# Substitutions in a minibinder against a bacterial periplasmic heavy metal sensor

The target was a bacterial periplasmic heavy metal sensor.

Target sequence: MKRLSSLTVAMFAATMLVAQPPAQQPPRAKPAERLAQFKKLKLIETLDLDEKTAEKFFVRYNEGQKKIDQARHDLRTAIGELEAAIRANVSDAELTAKTQAATKALQQLSSATLERLESVRSLLNPQQYAKLVVFEVRFIEGLQRAMLERQRPPLRERDRRRVPPLEEPD

Starting binder sequence: MDFEDLTDKEYDKFILILFAPKGNKSPEKLERLKGVLKPFGDPEATKEFAQVLYGFDPEEAEEFLD

Computed backbone of the complex, before any changes:
């Protein structure tokens, strides 16, 4: 069986949308929303959660996510203010204060991330908790890879620059 | 990392990178999973999940929803 399942699902969704008048069709879910749903289902599957545990897990997990989102927003704000201060050539004292605010926001984001993990730990046995920690790291790594591959920076080969397989003369 | 701006292309690539390995298809696990997943995912997301991770064709994915 080929891995045409994702394309088949997309074709079914497109077919359903075409079958209805465009003004009455539900909006297609954005990729970020689809990913959030997929992540939730994958967590249930990966951790082998039963329904009762999953209910308690996502109450705490989602609450932790809200704090992470707020901390990320605060970091973005603090970085934006620091950038503006740099451009405005503000006093050294103001620059130092805004730099400290930005690094503090970074620390708070790190703390919120770890707190989410701890908030669900008591609901999981040690194997499930280990799987959660691995899942979270791999999820972020995979997202970074998917988004960076279209803007991959040039990599310098270690010593020689390379021997391209086949290339036209200059 | 902010993925609010995730594109359809990036979504497809991300799914391939992280979720390509198919899950265990034991009948017991699939029945337990079906009962647990329904409260937490919408029907379309659950069909996609079944197709991507378990290799279900569209008819199998519909039966998984029940």
């Amino acid at each position: 069986m080929k891995r045409l399942s994702s394309l088949t699902v997309a074709m079914f969704a497109a077919t359903m949308l075409v079958a209805q008048p465009p003004a009455q069709q539900p909006p297609r879910a954005k990729p970020a929303e689809r990913l959030a749903q997929f992540k939730k289902l994958k967590l249930i599957e990966t951790l082998d959660l039963d329904e009762k545990t999953a209910e308690k897990f996502f109450v705490r997990y989602n609450e932790g996510q809200k704090k992470i989102d707020q901390a990320r927003h605060d970091l973005r704000t603090a970085i934006g203010e620091l950038e503006a201060a740099i451009r405005a050539n503000v006093s050294d004292a103001e620059l130092t204060a805004k730099t400290q605010a930005a690094t503090k926001a970074l620390q708070q984001l790190s703390s919120a991330t770890l707190e989410r993990l701890e908030s669900v730990r008591s609901l999981l046995n040690p194997q499930q908790y280990a799987k959660l920690v691995v899942f979270e790291v791999r999820f972020i790594e995979g997202l970074q890879r998917a988004m960076l591959e279209r803007q991959r920076p040039p990599l310098r080969e270690r010593d020689r620059r390379r021997v391209p397989p086949l290339e036209e003369p200059d | 990392m902010d993925f609010e701006d995730l594109t359809d292309k990036e979504y497809d690539k991300f799914i391939l990178i992280l979720f390509a390995p198919k899950g265990n298809k034991s009948p017991e696990k699939l029945e337990r999973l079906k009962g647990v997943l329904k409260p937490f995912g919408d029907p379309e997301a659950t069909k996609e999940f079944a197709q991507v991770l378990y290799g279900f064709d569209p008819e199998e994915a519909e039966e998984f929803l029940d």

All structures and outcomes were computed predictions, not laboratory measurements.

## Round 1: Tyr11Phe + Leu18Tyr + Gly55Leu

In binder helix 1, Tyr11 lay against target Pro31, Arg34 and Leu35, and Leu18 against target Phe139 and Gly142. Binder loop residue Gly55 had no consistent partner. The variant was predicted to engage the target far less tightly than the starting design, which remained the current lead. No reliable binding arrangement emerged, leaving the cause unresolved.

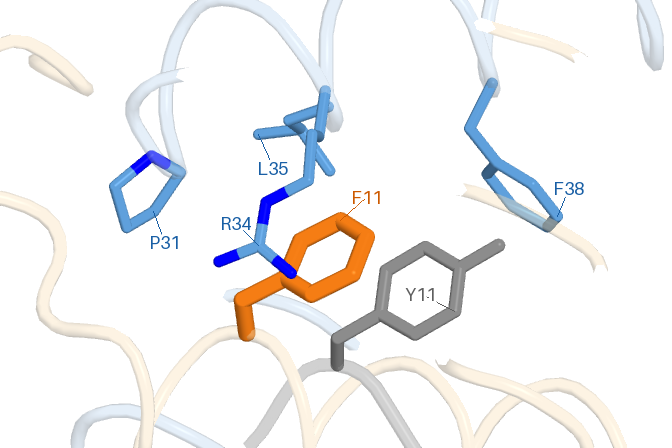
Tyr11Phe, with the old side chain gray, the new one orange, and target Pro31, Arg34, Leu35 and Phe38 blue. Throughout, dashed lines are the polar contacts of just the one model drawn; the description keeps to bonds found in a majority of the models.

## Round 2: Phe19Trp + Lys29Tyr

Binder loop residue Phe19 contacted target Phe38, Lys42, Phe135 and Phe139, while Lys29 in binder helix 2 grazed target Glu45. With both substitutions, the modelled complex was about as stable as before, and neither was kept. Both new rings only brushed the target, but the binder shifted and brought its Ala45 against target Gln37, perhaps compensating.

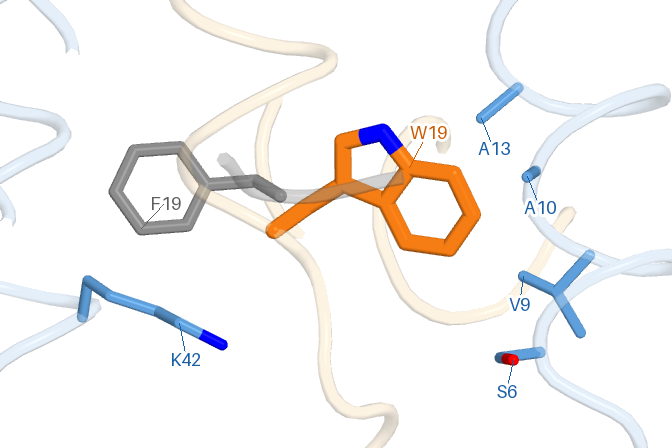
Phe19Trp with target Ser6, Val9, Ala10, Ala13 and Lys42, the old binder overlaid on the new pose.

## Round 3: Asp2Glu + Asp8Phe + Phe19Asn

Binder Asp2 (opening loop) and Asp8 (helix 1) formed salt bridges with target Arg76 and Arg34, respectively, and binder Phe19 met the target's phenylalanine cluster. The set was predicted to be roughly binding-neutral and was dropped. Glu2 paired with target Arg72, Phe8 rested on target Arg28 and Pro31, and Asn19 hydrogen-bonded to target Lys42. These contacts may have offset those lost.

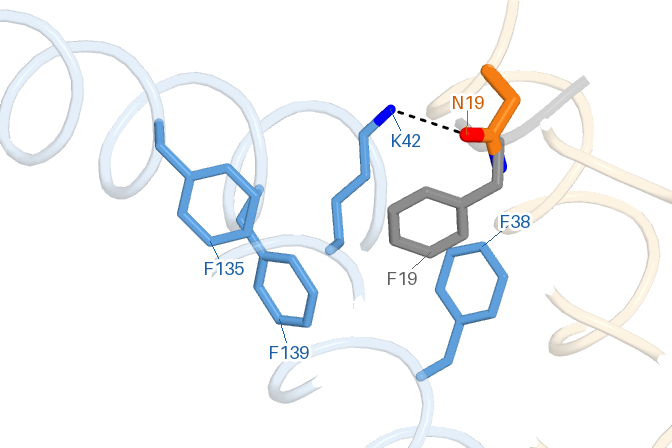
Phe19Asn with target Phe38, Lys42, Phe135 and Phe139.

## Round 4: Tyr11Thr + Phe49Asp

Binder Tyr11 covered target Pro31, Arg34 and Leu35, and Phe49 in binder helix 3 sat among target Phe38, Leu41, Lys42 and Glu45. The variant was predicted to bind far less tightly than the current lead and was discarded. It could not be placed reliably. Losing aromatic surface, or putting an acid near target Glu45, was a plausible cause.

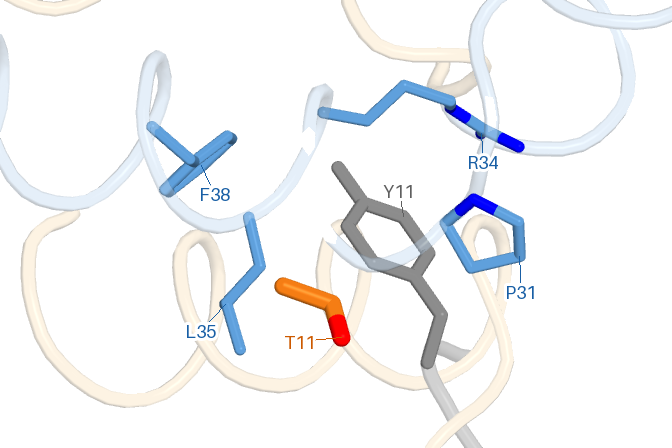
Tyr11Thr overlaid on the earlier pose, with target Pro31, Arg34, Leu35 and Phe38.

## Round 5: Arg32Met + Glu44Asp + Glu48Ala

Arg32 in binder helix 2 paired with target Asp48. In binder helix 3, Glu48 paired with target Arg34 and touched target Phe38, while Glu44 had no steady partner. The substituted complex was computed to be far less stable, so the current lead stood. No dependable structure resulted, possibly because the charges needed for those salt bridges were gone.

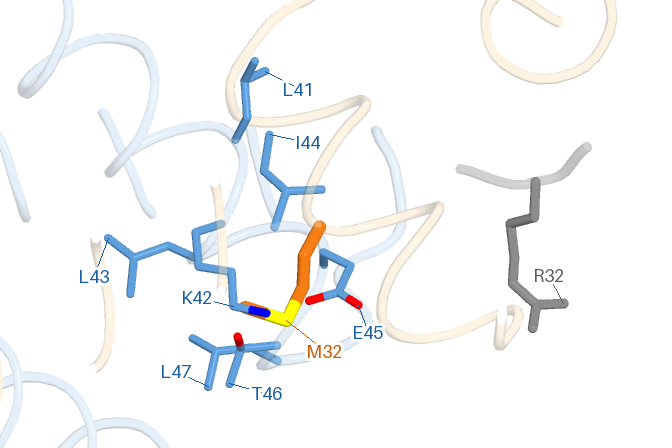
Arg32Met overlaid on the earlier pose, with target Leu41 through Leu47.

## Round 6: Leu33Lys + Tyr54Ala

Binder Leu33 (helix 2) leaned on target Glu45, to which binder Tyr54 (helix 3) donated a hydrogen bond. The pair was a large predicted loss for binding and was rejected. The binder's placement became uncertain, suggesting that a potentially complementary charge could not replace the original packing and hydrogen bond.

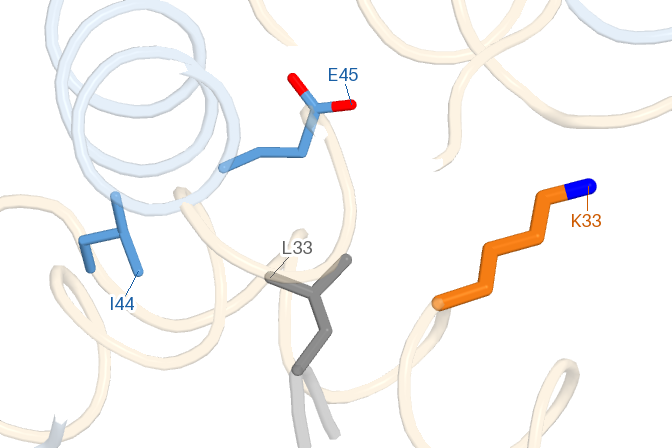
Leu33Lys overlaid on the earlier pose, with target Ile44 and Glu45.

## Round 7: Met1Tyr + Ile17Trp

The binder's terminal Met1 touched target Leu143 and Met147, and its Ile17 (helix 1) touched target Arg145 and Ala146. The variant was predicted to bind about as tightly as the current lead and was not adopted. In a shifted pose, Tyr1 skimmed target Arg72 and Trp17 covered target Gly142. Binder Tyr54 lost its hydrogen bond while binder Asp5 gained one to target Arg150, apparently part of an even trade.

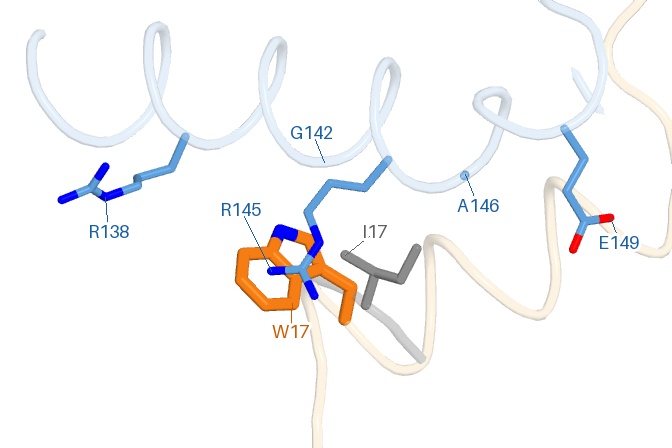
Ile17Trp with target Arg138, Gly142, Arg145, Ala146 and Glu149.

## Round 8: Leu18Met + Ala45Val

Binder Leu18 contacted target Phe139 and Gly142, whereas binder Ala45 (helix 3) scarcely reached target Gln37 and Leu41. With these substitutions the modelled complex was more stable, and the variant became the current lead. Met18 lay against target Arg138 and Gly142, and Val45 against target Arg34, Gln37 and Phe38. Binder Lys29 also gained a salt bridge to target Glu45. Valine may have filled spare space and flexible methionine may have fitted its surface better, but their contributions were not separated.

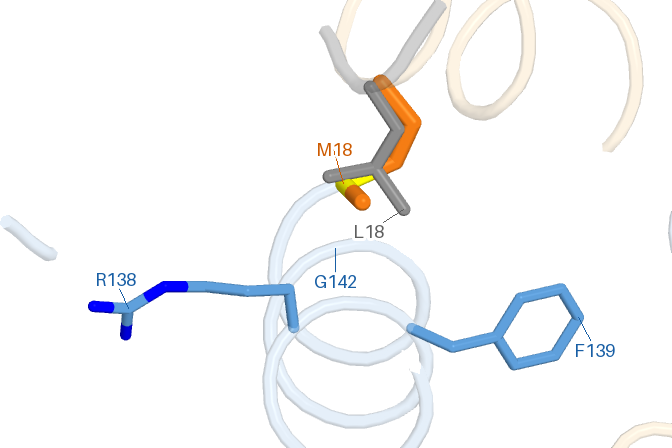
Leu18Met with target Arg138, Phe139 and Gly142.

## Round 9: Lys13Ile + Phe40Ile

Binder Lys13 (helix 1) touched target Ala146, and binder Phe40 (helix 2) nestled among target Lys40, Ile44, Ala54, Glu55 and Phe58. The pair was a predicted loss for binding and was dropped. Ile13 added contacts with target Glu149 and Arg150, but Ile40 retained only target Lys40 and Ile44. The shorter, branched side chain probably could not fill the ring's site.

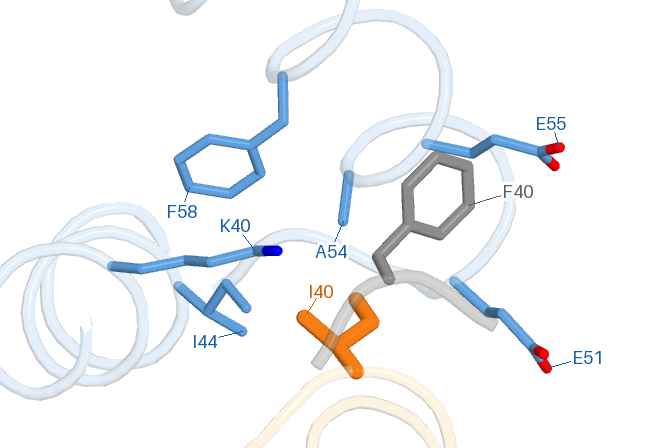
Phe40Ile with target Lys40, Ile44, Ala54, Glu55 and Phe58.

## Round 10: Asp8Ile + Asp42Gln

Binder Asp8 touched target Pro31 and paired with target Arg34, while binder loop residue Asp42 grazed target Gln37. The variant was predicted to engage far less tightly than the current lead and was discarded. It had no trustworthy pose. The lost salt bridge was an incomplete explanation, since round 3 had tolerated phenylalanine at binder position 8.

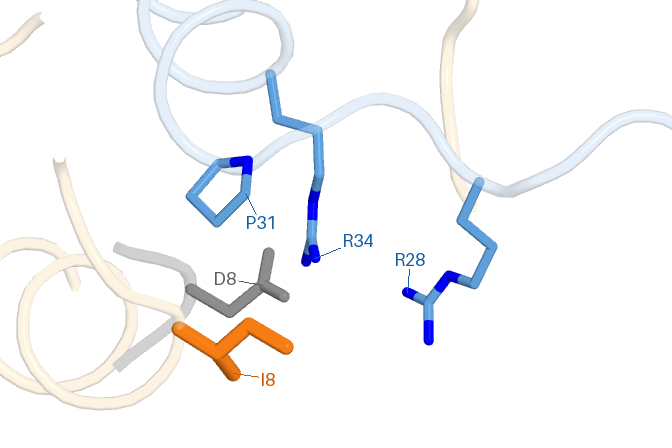
Asp8Ile with target Arg28, Pro31 and Arg34.

## Round 11: Phe3Leu + Asp8Glu

Phe3 in the binder's opening loop contacted target Ala32, Leu35 and Leu143, and binder Asp8 met target Pro31 and Arg34. The substituted complex was computed to be about as stable as before, leaving the current lead unchanged. Leu3 kept only target Leu143, and Glu8 preserved the salt bridge. The ring therefore seemed dispensable and the longer acid acceptable.

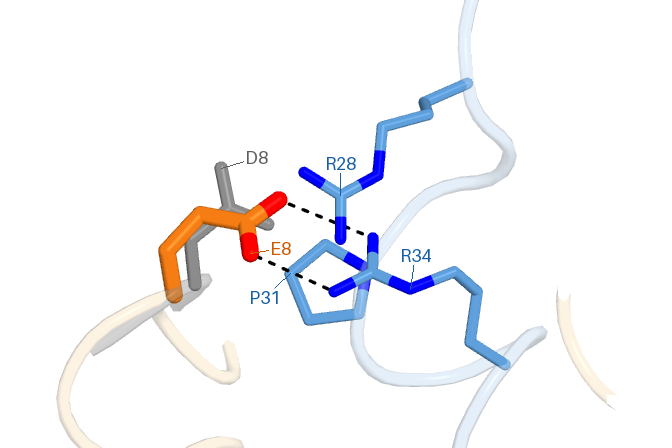
Asp8Glu with target Arg28, Pro31 and Arg34.

## Round 12: Glu10Lys + Phe14Asn + Val36Ala

In binder helix 1, Glu10 touched target Met147 and paired with target Arg150, while Phe14 sat among target Leu35, Phe139, Gly142, Leu143 and Ala146. Binder Val36 (helix 2) touched target Ile44 and Asp50. The set was a large predicted loss for binding and was rejected. No credible complex emerged. Charge repulsion, a polar amide in a hydrophobic site and reduced packing could each have contributed.

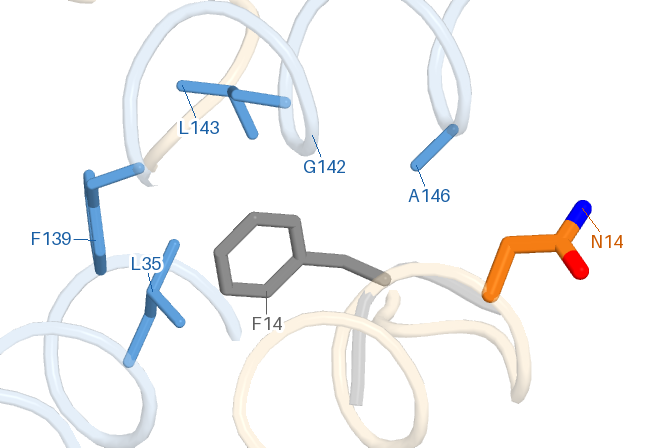
Phe14Asn overlaid on the earlier pose, with target Leu35, Phe139, Gly142, Leu143 and Ala146.

## Round 13: Val36Leu + Phe40Tyr

Binder Val36 and Phe40, a helical turn apart, shared target Ile44, with the ring extending toward target Ala54 and Phe58. The variant was predicted to bind more tightly than the current lead and replaced it. Leu36 contacted target Ile44 and Glu51, Tyr40 retained target Ile44, Ala54 and Phe58, and binder Asp42 gained a hydrogen bond to target Gln37. A larger aliphatic residue beside a preserved ring probably fitted this largely hydrophobic patch better.

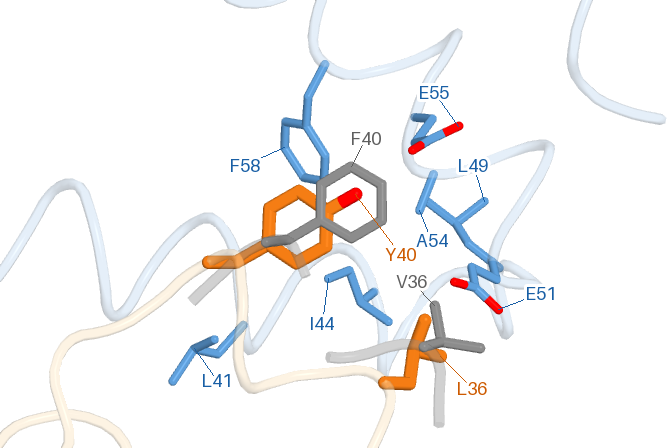
Val36Leu + Phe40Tyr with target Ile44, Glu51, Ala54 and Phe58.

## Round 14: Phe3Val + Pro39Lys + Gly41Ala

Binder Phe3 now touched only target Leu143, binder Pro39 (helix 2) had no steady partner, and binder loop residue Gly41 skimmed target Gln37 and Leu41. With all three substitutions the modelled complex was more stable, making this the current lead. Val3 kept target Leu143, Lys39 formed a salt bridge with target Glu51, and Ala41 settled against target Gln37 and Leu41. The added charge pair and methyl group plausibly helped, although binder Lys25 came close to the like-charged target Lys42.

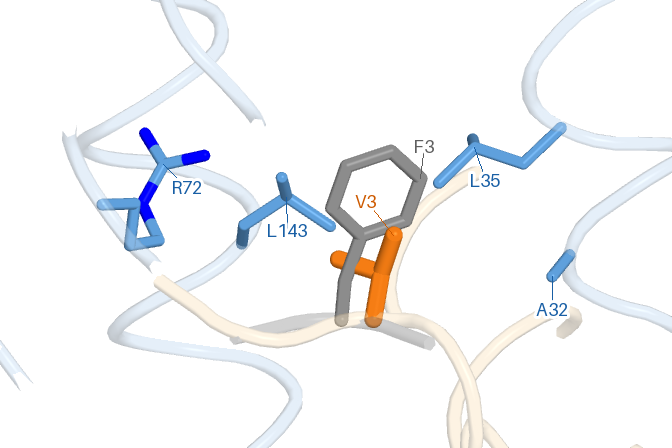
Phe3Val with target Ala32, Leu35, Arg72 and Leu143.

## Round 15: Ile15Val + Tyr54Phe

Binder Ile15 (helix 1) rested on target Phe38, and binder Tyr54 touched and hydrogen-bonded to target Glu45. The pair was a predicted loss for binding and was not kept. Val15 still reached target Phe38, but Phe54 made no lasting contact, and binder Lys29 lost its hydrogen bond to the backbone of target Glu45. The missing hydroxyl was the likelier cause.

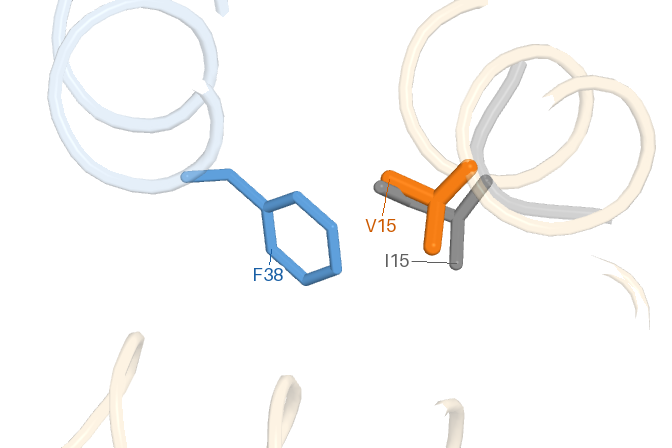
Ile15Val with target Phe38.

## Round 16: Phe14Leu + Ile15Val + Asp57Thr

Binder Phe14 occupied the site around target Leu35, Phe139 and Leu143, binder Ile15 touched target Phe38, and binder loop residue Asp57 had no regular partner. The variant was predicted to bind about as tightly as the current lead, which was retained. Leu14 kept only target Leu143 and Ala146, Val15 kept target Phe38, and Thr57 remained unengaged. A smaller hydrophobic residue apparently sufficed at binder position 14, and tolerance of Ile15Val further implicated Tyr54Phe in round 15.

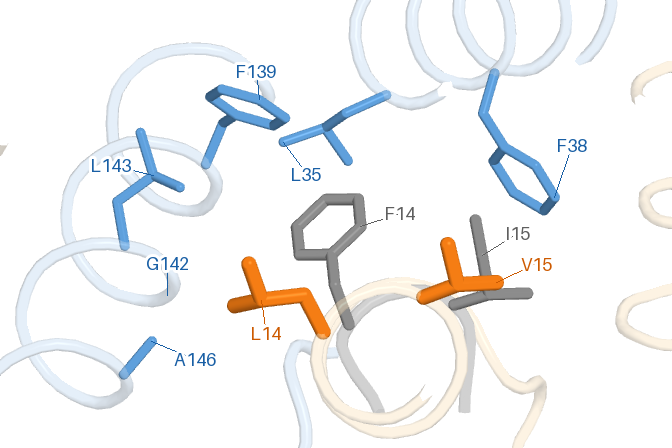
Phe14Leu + Ile15Val with target Leu35, Phe38, Phe139, Gly142, Leu143 and Ala146.

## Leu18Met + Ala45Val + Val36Leu + Phe40Tyr + Phe3Val + Pro39Lys + Gly41Ala

The best design combined the substitutions from rounds 8, 13 and 14. It had a confidently modelled interface and was predicted to bind far better than the starting design.

Final binder sequence: MDVEDLTDKEYDKFILIMFAPKGNKSPEKLERLKGLLKKYADPEVTKEFAQVLYGFDPEEAEEFLD

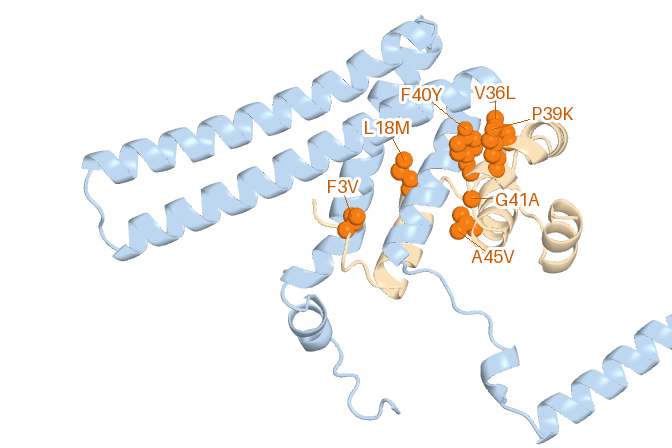
The final complex, with the target pale blue, the binder pale orange and the substituted side chains as orange spheres.

The predictions favored broad hydrophobic coverage of the target's helices. Binder Tyr11, Phe14, Ile15 and Met18 covered the surface around target Leu35, Phe38 and Phe139. Binder Ala41, Val45 and Phe49 filled in around target Gln37, Phe38 and Leu41, while leucine at binder position 36 and an aromatic ring at 40 suited target Ile44, Ala54 and Phe58. Smaller hydrophobic residues were tolerated at binder positions 3, 14 and 15.

Around this core, the favored design placed acids at binder positions 8 and 10 opposite target Arg34 and Arg150, bases at 32 and 39 opposite target Asp48 and Glu51, and a tyrosine hydroxyl at 54 opposite target Glu45. The predictions argued against reversing or broadly removing those charges, making binder positions 14 or 49 polar, losing the ring at 40, or replacing binder Tyr11 or Tyr54. Because substitutions were always tested in groups, each of these preferences remained an inference.